# Tuning a minibinder against a ribonuclease H domain

The starting design is a 70-residue minibinder that rests three helices against a ribonuclease H domain from Macleaya cordata.

Target: MGSLICCDGAARGNPGQAGAGIIIRDHNSSTLATIAMGLGICSNFTAEVVAILLGIEWAVENHKVNIWVVSNSMAAIKAFRDNKIPWFARNRWNSVKNLFQQMKFSHSFREVNFAADALAKQGSFLPSGQIISFNGRLETLAIENPEQIYYRLI

Starting design: EVSLKELMDIIIEVEEKGEKEIFGEDASFEERQKKLAKLINKEFKKQGIKLKVTPEVLDELYEKSALEDQ

Predicted starting complex, target first:
């Protein structure tokens, strides 16, 4: 059974202060995790790509080998499907792309992404690199700061 | 002329060759994006391509390239 990973990026302006929002659900629609992350100043497209990458990296860290990634950005979905990953995400994507038994990417227009959209907007008000996450299994909230982040954006 | 695919092939090659300079740990995303744009413009000039790339144009090119393979 797979994990549903709903991703959204939001920027206040294009470019503007941006955030990534991710919500992960199991096959019963129970929330496994949520993530909101501050991205600093970037474009809408950059924010959407980062949100997908963060969701995929969560899946690797949590040993989910069957995932279904959903985003309302057709361009970002196609970038991952076709392995046309921009410079800022390429090395991290290459590190994880072959670790899955099954990985699907779908564009979604509505409803499924309301929670991810809210998380992305929340993220756009966080300092660059700060992460607020929720672990559904443990019902714990975590706040992580950027001091050890490899890139200032990611 | 030069197609979007040809432009992106050159851009990706520039990114791979300049990876160390671009991904230095002391630079912000914006600084890296500007460095990349400069490297791309240098290569475009070398190859006689008359397109000038800004950070914003670079993001647009990636977005358009992703969509054109529909």
């Amino acid at each position: 059974m797979g994990s549903l990973i709903c991703c959204d990026g939001a920027a206040r302006g294009n470019p503007g202060q941006a955030g990534a929002g991710i919500i992960i659900r199991d096959h019963n629609s129970s929330t496994l995790a949520t993530i909101a992350m501050g991205l600093g100043i970037c474009s809408n497209f950059t924010a959407e790509v980062v949100a997908i990458l963060l969701g995929i990296e969560w899946a690797v860290e949590n040993h989910k080998v069957n995932i279904w990634v959903v985003s309302n950005s057709m361009a970002a979905i196609k970038a991952f499907r076709d392995n046309k990953i921009p410079w800022f995400a390429r090395n991290r994507w290459n590190s994880v792309k072959n670790l899955f038994q099954q990985m699907k990417f779908s564009h979604s227009f509505r409803e499924v992404n309301f929670a991810a959209d809210a998380l992305a907007k929340q993220g756009s008000f966080l300092p660059s690199g700060q992460i607020i996450s929720f672990n559904g299994r443990l019902e714990t909230l975590a706040i992580e700061n950027p001091e050890q982040i490899y890139y200032r954006l990611i | 002329e030069v197609s979007l695919k040809e432009l992106m092939d050159i851009i990706i090659e520039v990114e791979e060759k300049g990876e160390k300079e671009i991904f230095g740990e002391d630079a912000s995303f914006e600084e890296r994006q500007k460095k990349l744009a400069k490297l791309i413009n240098k290569e475009f000039k070398k190859q006689g391509i008359k397109l000038k790339v800004t950070p914003e144009v670079l993001d647009e090119l990636y977005e358009k390239s992703a969509l054109e393979d529909q």

Binder residues Ile22, Phe23, Phe29 and Leu36 gather around target Trp87, while helix 3 reaches across target Phe45, Ala75 and Pro86. All structures and outcomes here are computed predictions, not laboratory measurements.

Each candidate makes substitutions in the working design, the best binder so far.

## Tyr62Glu

Problem: Does the Tyr62Glu candidate retain less predicted affinity than the starting design?

Solution: No, it is predicted to hold more and becomes the working design. On helix 3, glutamate still touches target Pro86 but loses tyrosine's hydrogen bond to target Arg90. Binder Glu56 also meets target Pro15. A negative charge may suit the arginine's neighbourhood.

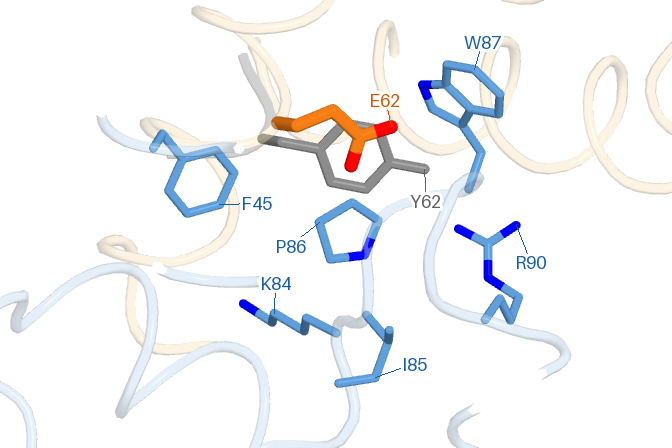
Tyr62Glu, old side chain gray and new orange, with target residues including Pro86 and Arg90 in blue. Each close-up shows one of several predicted models, with close polar atoms joined by dashes; a bond that most other predictions lack is treated as absent in the text.

## Phe29Leu + Leu36Met

Problem: If the binder carried Phe29Leu + Leu36Met, would predicted binding strengthen?

Solution: No, it is expected to weaken. In helix 2, Met36 still meets target Trp87, but Leu29 keeps only target Phe88, giving up Thr46, Trp87 and Ile154. Backbone hydrogen bonds to target Lys84 also disappear. Leucine may cover this surface less well than a ring.

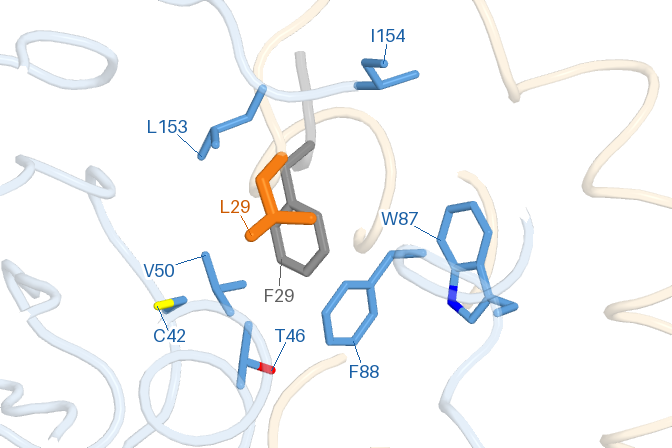
Phe29Leu beside target Thr46, Trp87 and Phe88.

## Glu19Lys + Leu67Glu

Problem: Imagine the working design with Glu19Lys + Leu67Glu. How would its predicted affinity compare?

Solution: It is computed to be far lower, with no reliable pose. Glu19 had hydrogen-bonded to target Asn91, and Leu67 lay against target Met74 and Ala75. Either the charge reversal or putting charge on a nonpolar patch could be responsible.

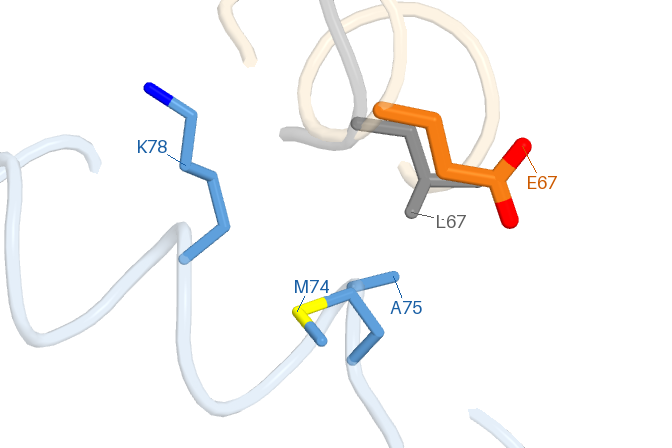
Leu67Glu beside target Met74, Ala75 and Lys78.

## Gly18Asn + Glu19Pro + Ala27Leu + Glu62Asp

Problem: Is Gly18Asn + Glu19Pro + Ala27Leu + Glu62Asp bad news for predicted binding?

Solution: Yes, very bad, and the binder's placement becomes uncertain. Proline may disrupt helix 1, and aspartate shortens the side chain that met target Pro86, but no cause is isolated.

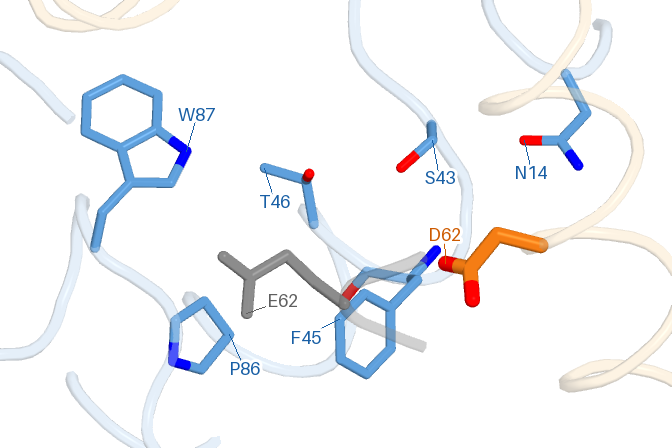
Glu62Asp, overlaid on the earlier pose, near target Pro86 and Trp87.

## Phe23Ile + Arg32Phe + Leu36Lys + Ala66Met

Problem: Does Phe23Ile + Arg32Phe + Leu36Lys + Ala66Met leave less predicted affinity?

Solution: Yes, far less, and no dependable complex emerges. Binder positions 23, 32 and 36 had flanked target Trp87, while Ala66 fitted against target Ala75 and Ala79. Charge at 36 or bulk at 66 may spoil that fit.

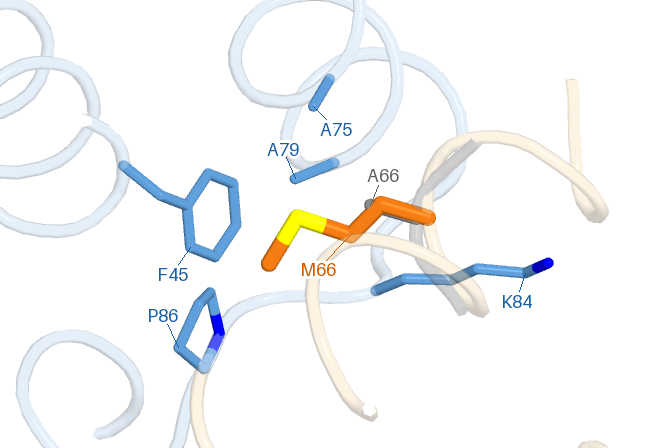
Ala66Met, overlaid on the earlier pose, near target Ala75 and Ala79.

## Glu63Lys

Problem: Would Glu63Lys make modelled binding stronger?

Solution: No, modelled binding weakens greatly, leaving the pose in doubt. Glu63, in helix 3, had rested on target Phe45. Positive charge seems unwelcome here, although that contact does not explain why.

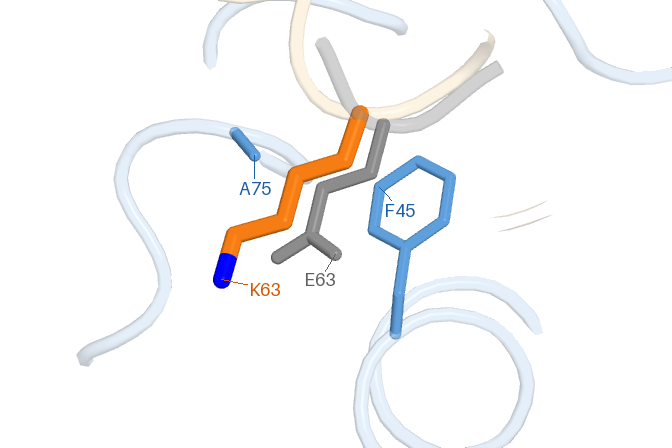
Glu63Lys beside target Phe45 and Ala75.

## Glu30Ser + Glu62Gln

Problem: Suppose a candidate differs only by Glu30Ser + Glu62Gln. How does it compare?

Solution: Its predicted affinity is lower. Ser30 loses a faint contact with target Ile41, while Gln62 stays on target Pro86. Binder Asp26 gains a salt bridge to target Arg152, but binder Arg32 loses its hydrogen bond to the backbone of target Ile154. Removing the charge at 62 may contribute.

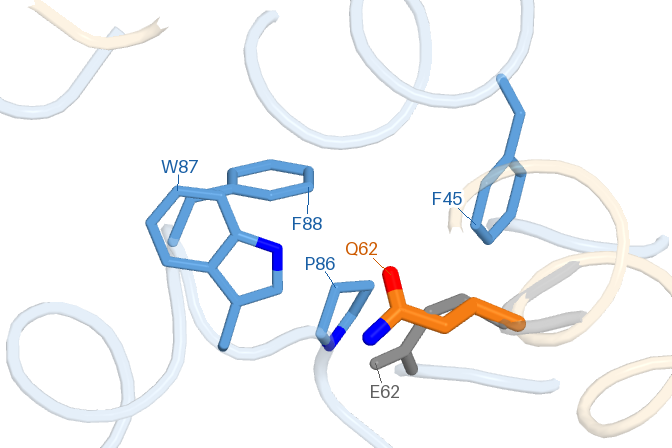
Glu62Gln beside target Pro86 and Trp87.

## Phe29Tyr + Glu63Gln

Problem: Does Phe29Tyr + Glu63Gln harm predicted binding?

Solution: Yes, severely, with no trustworthy pose. The ring that met target Trp87 and Phe88 gains a hydroxyl, and the side chain on target Phe45 loses its charge. Their effects cannot be separated.

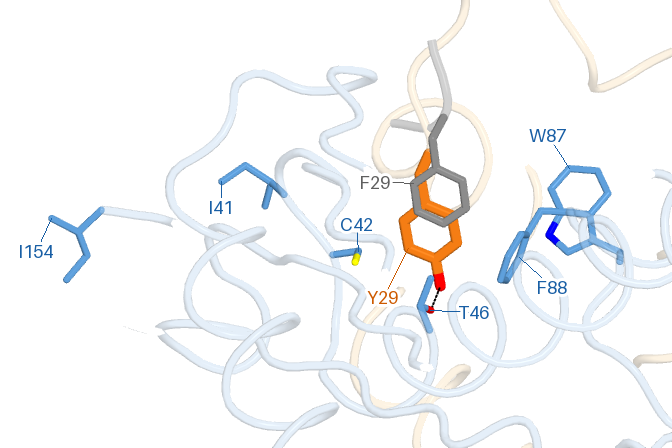
Phe29Tyr among target Thr46, Trp87 and Phe88.

## Glu19Ala + Ile22Met

Problem: Does the Glu19Ala + Ile22Met candidate retain less computed affinity?

Solution: Yes, much less, and its position is unresolved. Both substitutions lie in helix 1. Alanine cannot make the side-chain hydrogen bond to target Asn91, and flexible methionine may fit target Trp87 less snugly than isoleucine.

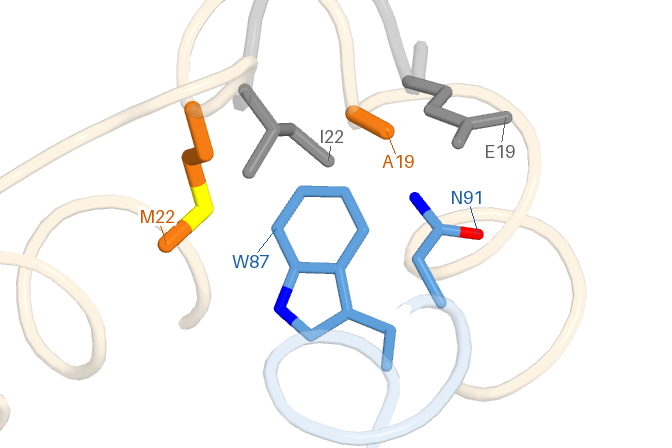
Glu19Ala + Ile22Met beside target Trp87 and Asn91.

## Asp59Glu

Problem: If the binder carried Asp59Glu, would predicted binding strengthen?

Solution: No, it is expected to weaken sharply. Glutamate keeps the hydrogen bonds to target Ser43 and Thr46, losing only the packing against Ser43. Its extra length may strain the seating of helix 3, but the contacts hardly explain so large a drop.

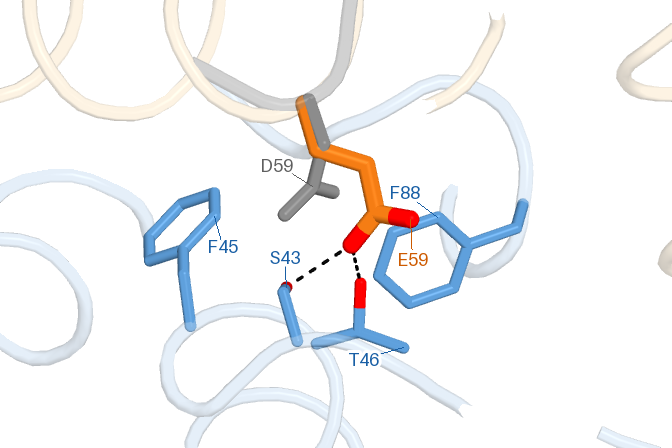
Asp59Glu beside target Ser43 and Thr46.

## Glu19Thr + Gln33Phe

Problem: Picture the working design with Glu19Thr + Gln33Phe. How would it compare?

Solution: Predicted affinity is far lower, without a credible pose. Threonine may fall short of target Asn91, or phenylalanine may crowd target Trp87 where Gln33 lay.

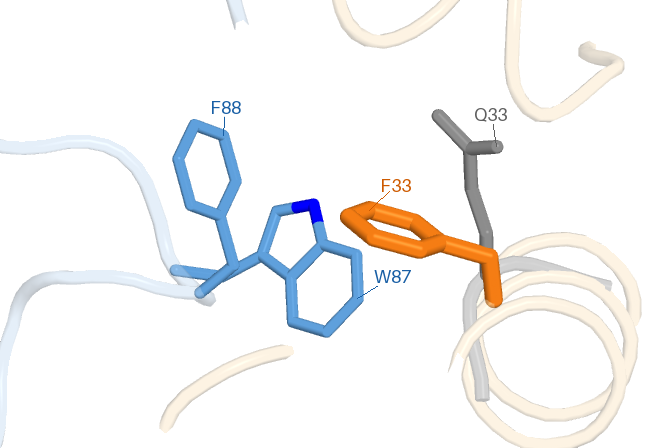
Gln33Phe, overlaid on the earlier pose, near target Trp87 and Phe88.

## Arg32Gln + Ser65Tyr

Problem: Is Arg32Gln + Ser65Tyr bad news for predicted binding?

Solution: No, it is very good news, and both substitutions join the working design. Gln32 stays against target Trp87 but drops the hydrogen bond to target Ile154. Tyr65 keeps its backbone hydrogen bond to target Lys84 and now also leans on that residue, whose long hydrocarbon stem plausibly suits a ring.

Binder Glu62 adds packing against target Trp87 and a hydrogen bond to its backbone, while binder Glu56 leaves target Pro15. Neither substitution can take sole credit.

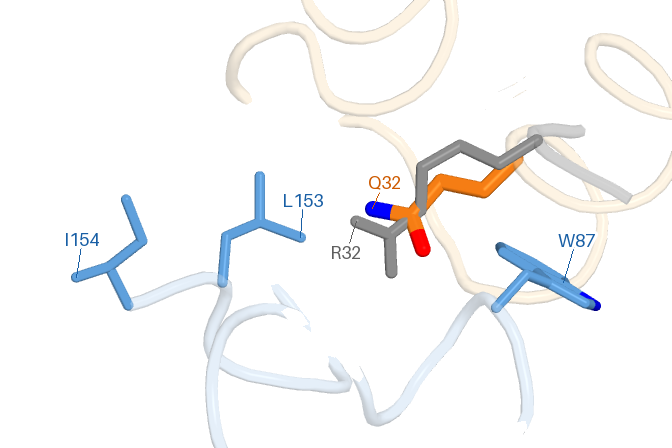
Arg32Gln beside target Trp87, Leu153 and Ile154.

## Glu19Asn + Glu63Phe

Problem: Does Glu19Asn + Glu63Phe leave less predicted affinity?

Solution: No, about the same, so the working design stands. Asparagine's amide preserves the hydrogen bond to target Asn91, and Phe63 touches target Ala75 as well as Phe45. Apparently neither position strictly requires an acid.

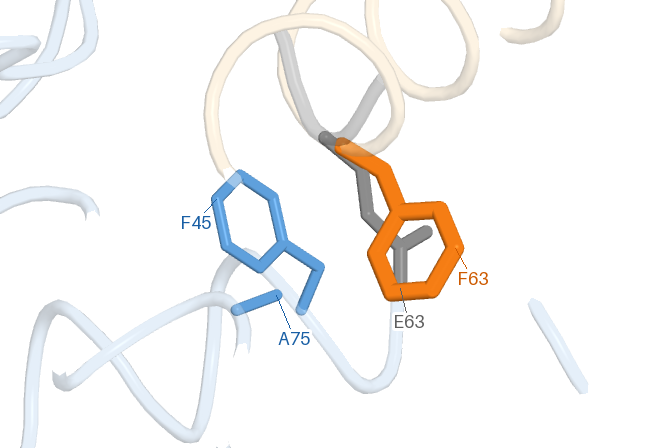
Glu63Phe beside target Phe45 and Ala75.

## Ile12Phe + Phe23Tyr + Leu58Arg + Asp69Glu

Problem: Would Ile12Phe + Phe23Tyr + Leu58Arg + Asp69Glu strengthen modelled binding?

Solution: No, modelled binding falls steeply, and the pose is unreliable. Ile12 had touched target Arg90, Phe23 and Leu58 flanked target Trp87, and Asp69 formed a salt bridge with target Lys78. Burying the charge of Arg58 is one possible cost.

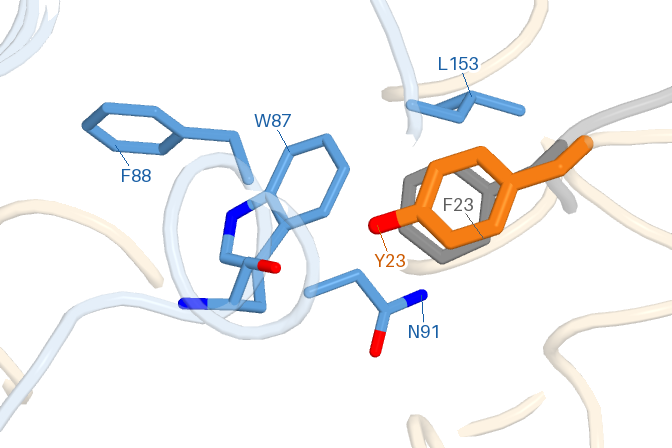
Phe23Tyr, overlaid on the earlier pose, near target Trp87 and Asn91.

## Ser28Val

Problem: Imagine changing only Ser28Val. How would predicted affinity compare?

Solution: It is roughly unchanged, and valine is not kept. Neither side chain at this loop position steadily touches the target, although binder Glu30 now meets target Ile41.

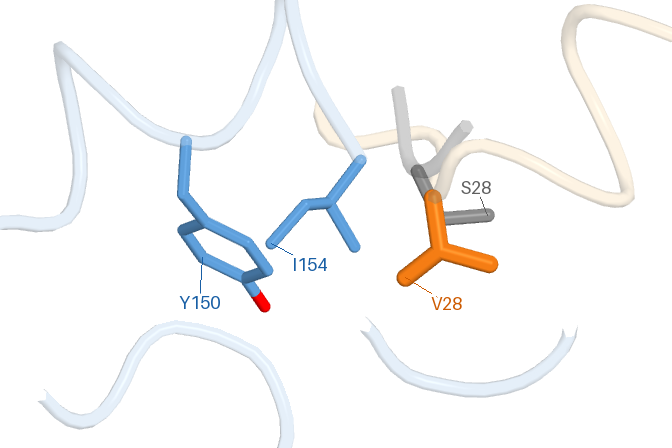
Ser28Val with target Tyr150 and Ile154.

## Phe23Lys + Phe29Tyr

Problem: Does Phe23Lys + Phe29Tyr hurt predicted binding?

Solution: No, it makes little difference and is not adopted. Lys23 gives up target Trp87 and only grazes Asn91, while Tyr29 keeps the ring's contacts and adds a hydrogen bond to target Thr46. Loss and gain may cancel. Tyrosine at 29 is thus tolerable here, despite the earlier result alongside Glu63Gln.

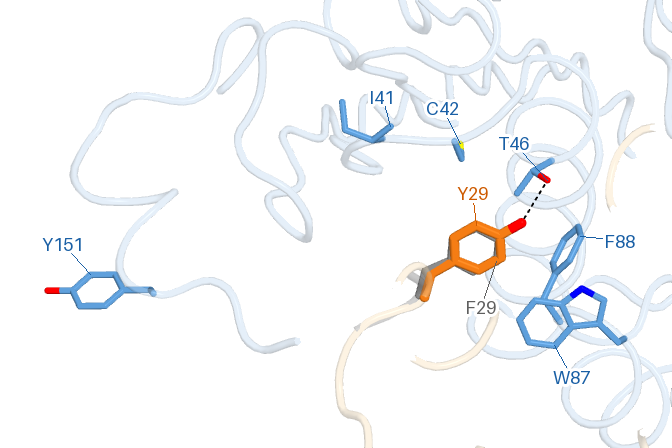
Phe29Tyr among target Cys42, Thr46, Trp87 and Phe88.

## Glu15Gln + Asp26Gly + Ser28Thr + Glu68Ser

Problem: Does Glu15Gln + Asp26Gly + Ser28Thr + Glu68Ser leave less predicted affinity?

Solution: No, it gives more, and all are kept. In helix 1, Gln15 trades a salt bridge with target Arg90 for a hydrogen bond, touches target Trp87 and hydrogen-bonds to its backbone, as an amide can. Binder Glu62 now pairs with that arginine.

In the loops, Ser68 adds a side-chain hydrogen bond to target Lys84, while positions 26 and 28 still lack steady contacts. Binder Phe29 loses target Cys42. The new polar network may explain the gain, though no substitution is isolated.

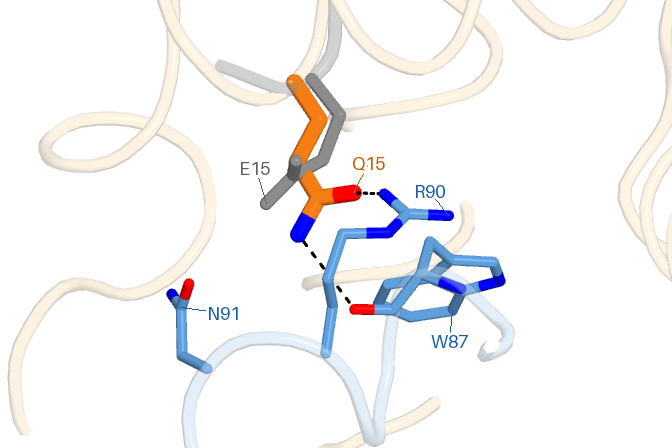
Glu15Gln beside target Trp87, Arg90 and Asn91.

## What this target wants

The best design carries Glu15Gln + Asp26Gly + Ser28Thr + Arg32Gln + Tyr62Glu + Ser65Tyr + Glu68Ser. It has a confidently modelled interface and is predicted to bind far better than the start.

Final design: EVSLKELMDIIIEVQEKGEKEIFGEGATFEEQQKKLAKLINKEFKKQGIKLKVTPEVLDELEEKYALSDQ

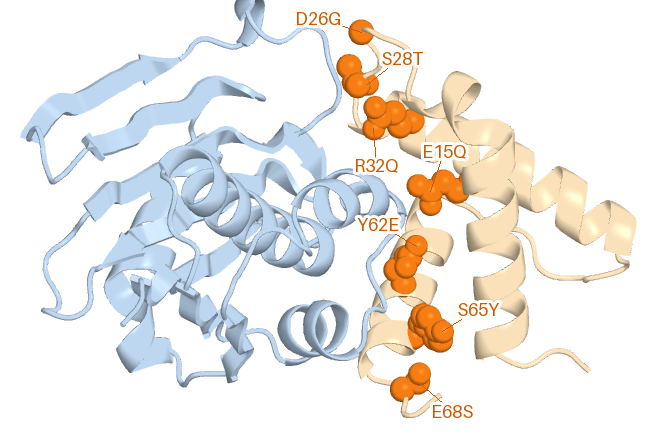
The final complex, target pale blue and binder pale orange, with substituted side chains as orange spheres.

The predictions favor enclosing target Trp87 with nonpolar binder side chains at 23, 36 and 58, an aromatic ring at 29, and glutamines at 15, 32 and 33. They also favor glutamate at 62 near target Arg90, and glutamate or asparagine at 19 facing target Asn91. Binder Tyr65 and Ser68 hold target Lys84, while small Ala66 and nonpolar Leu67 cover the patch around target Ala75. Most of these preferences are inferred from grouped substitutions.

The clearest things to avoid, each tested alone, are lysine at binder position 63 and lengthening Asp59 to glutamate. More tentatively, the predictions disfavor proline in helix 1 and charge in place of the leucines at 36, 58 and 67.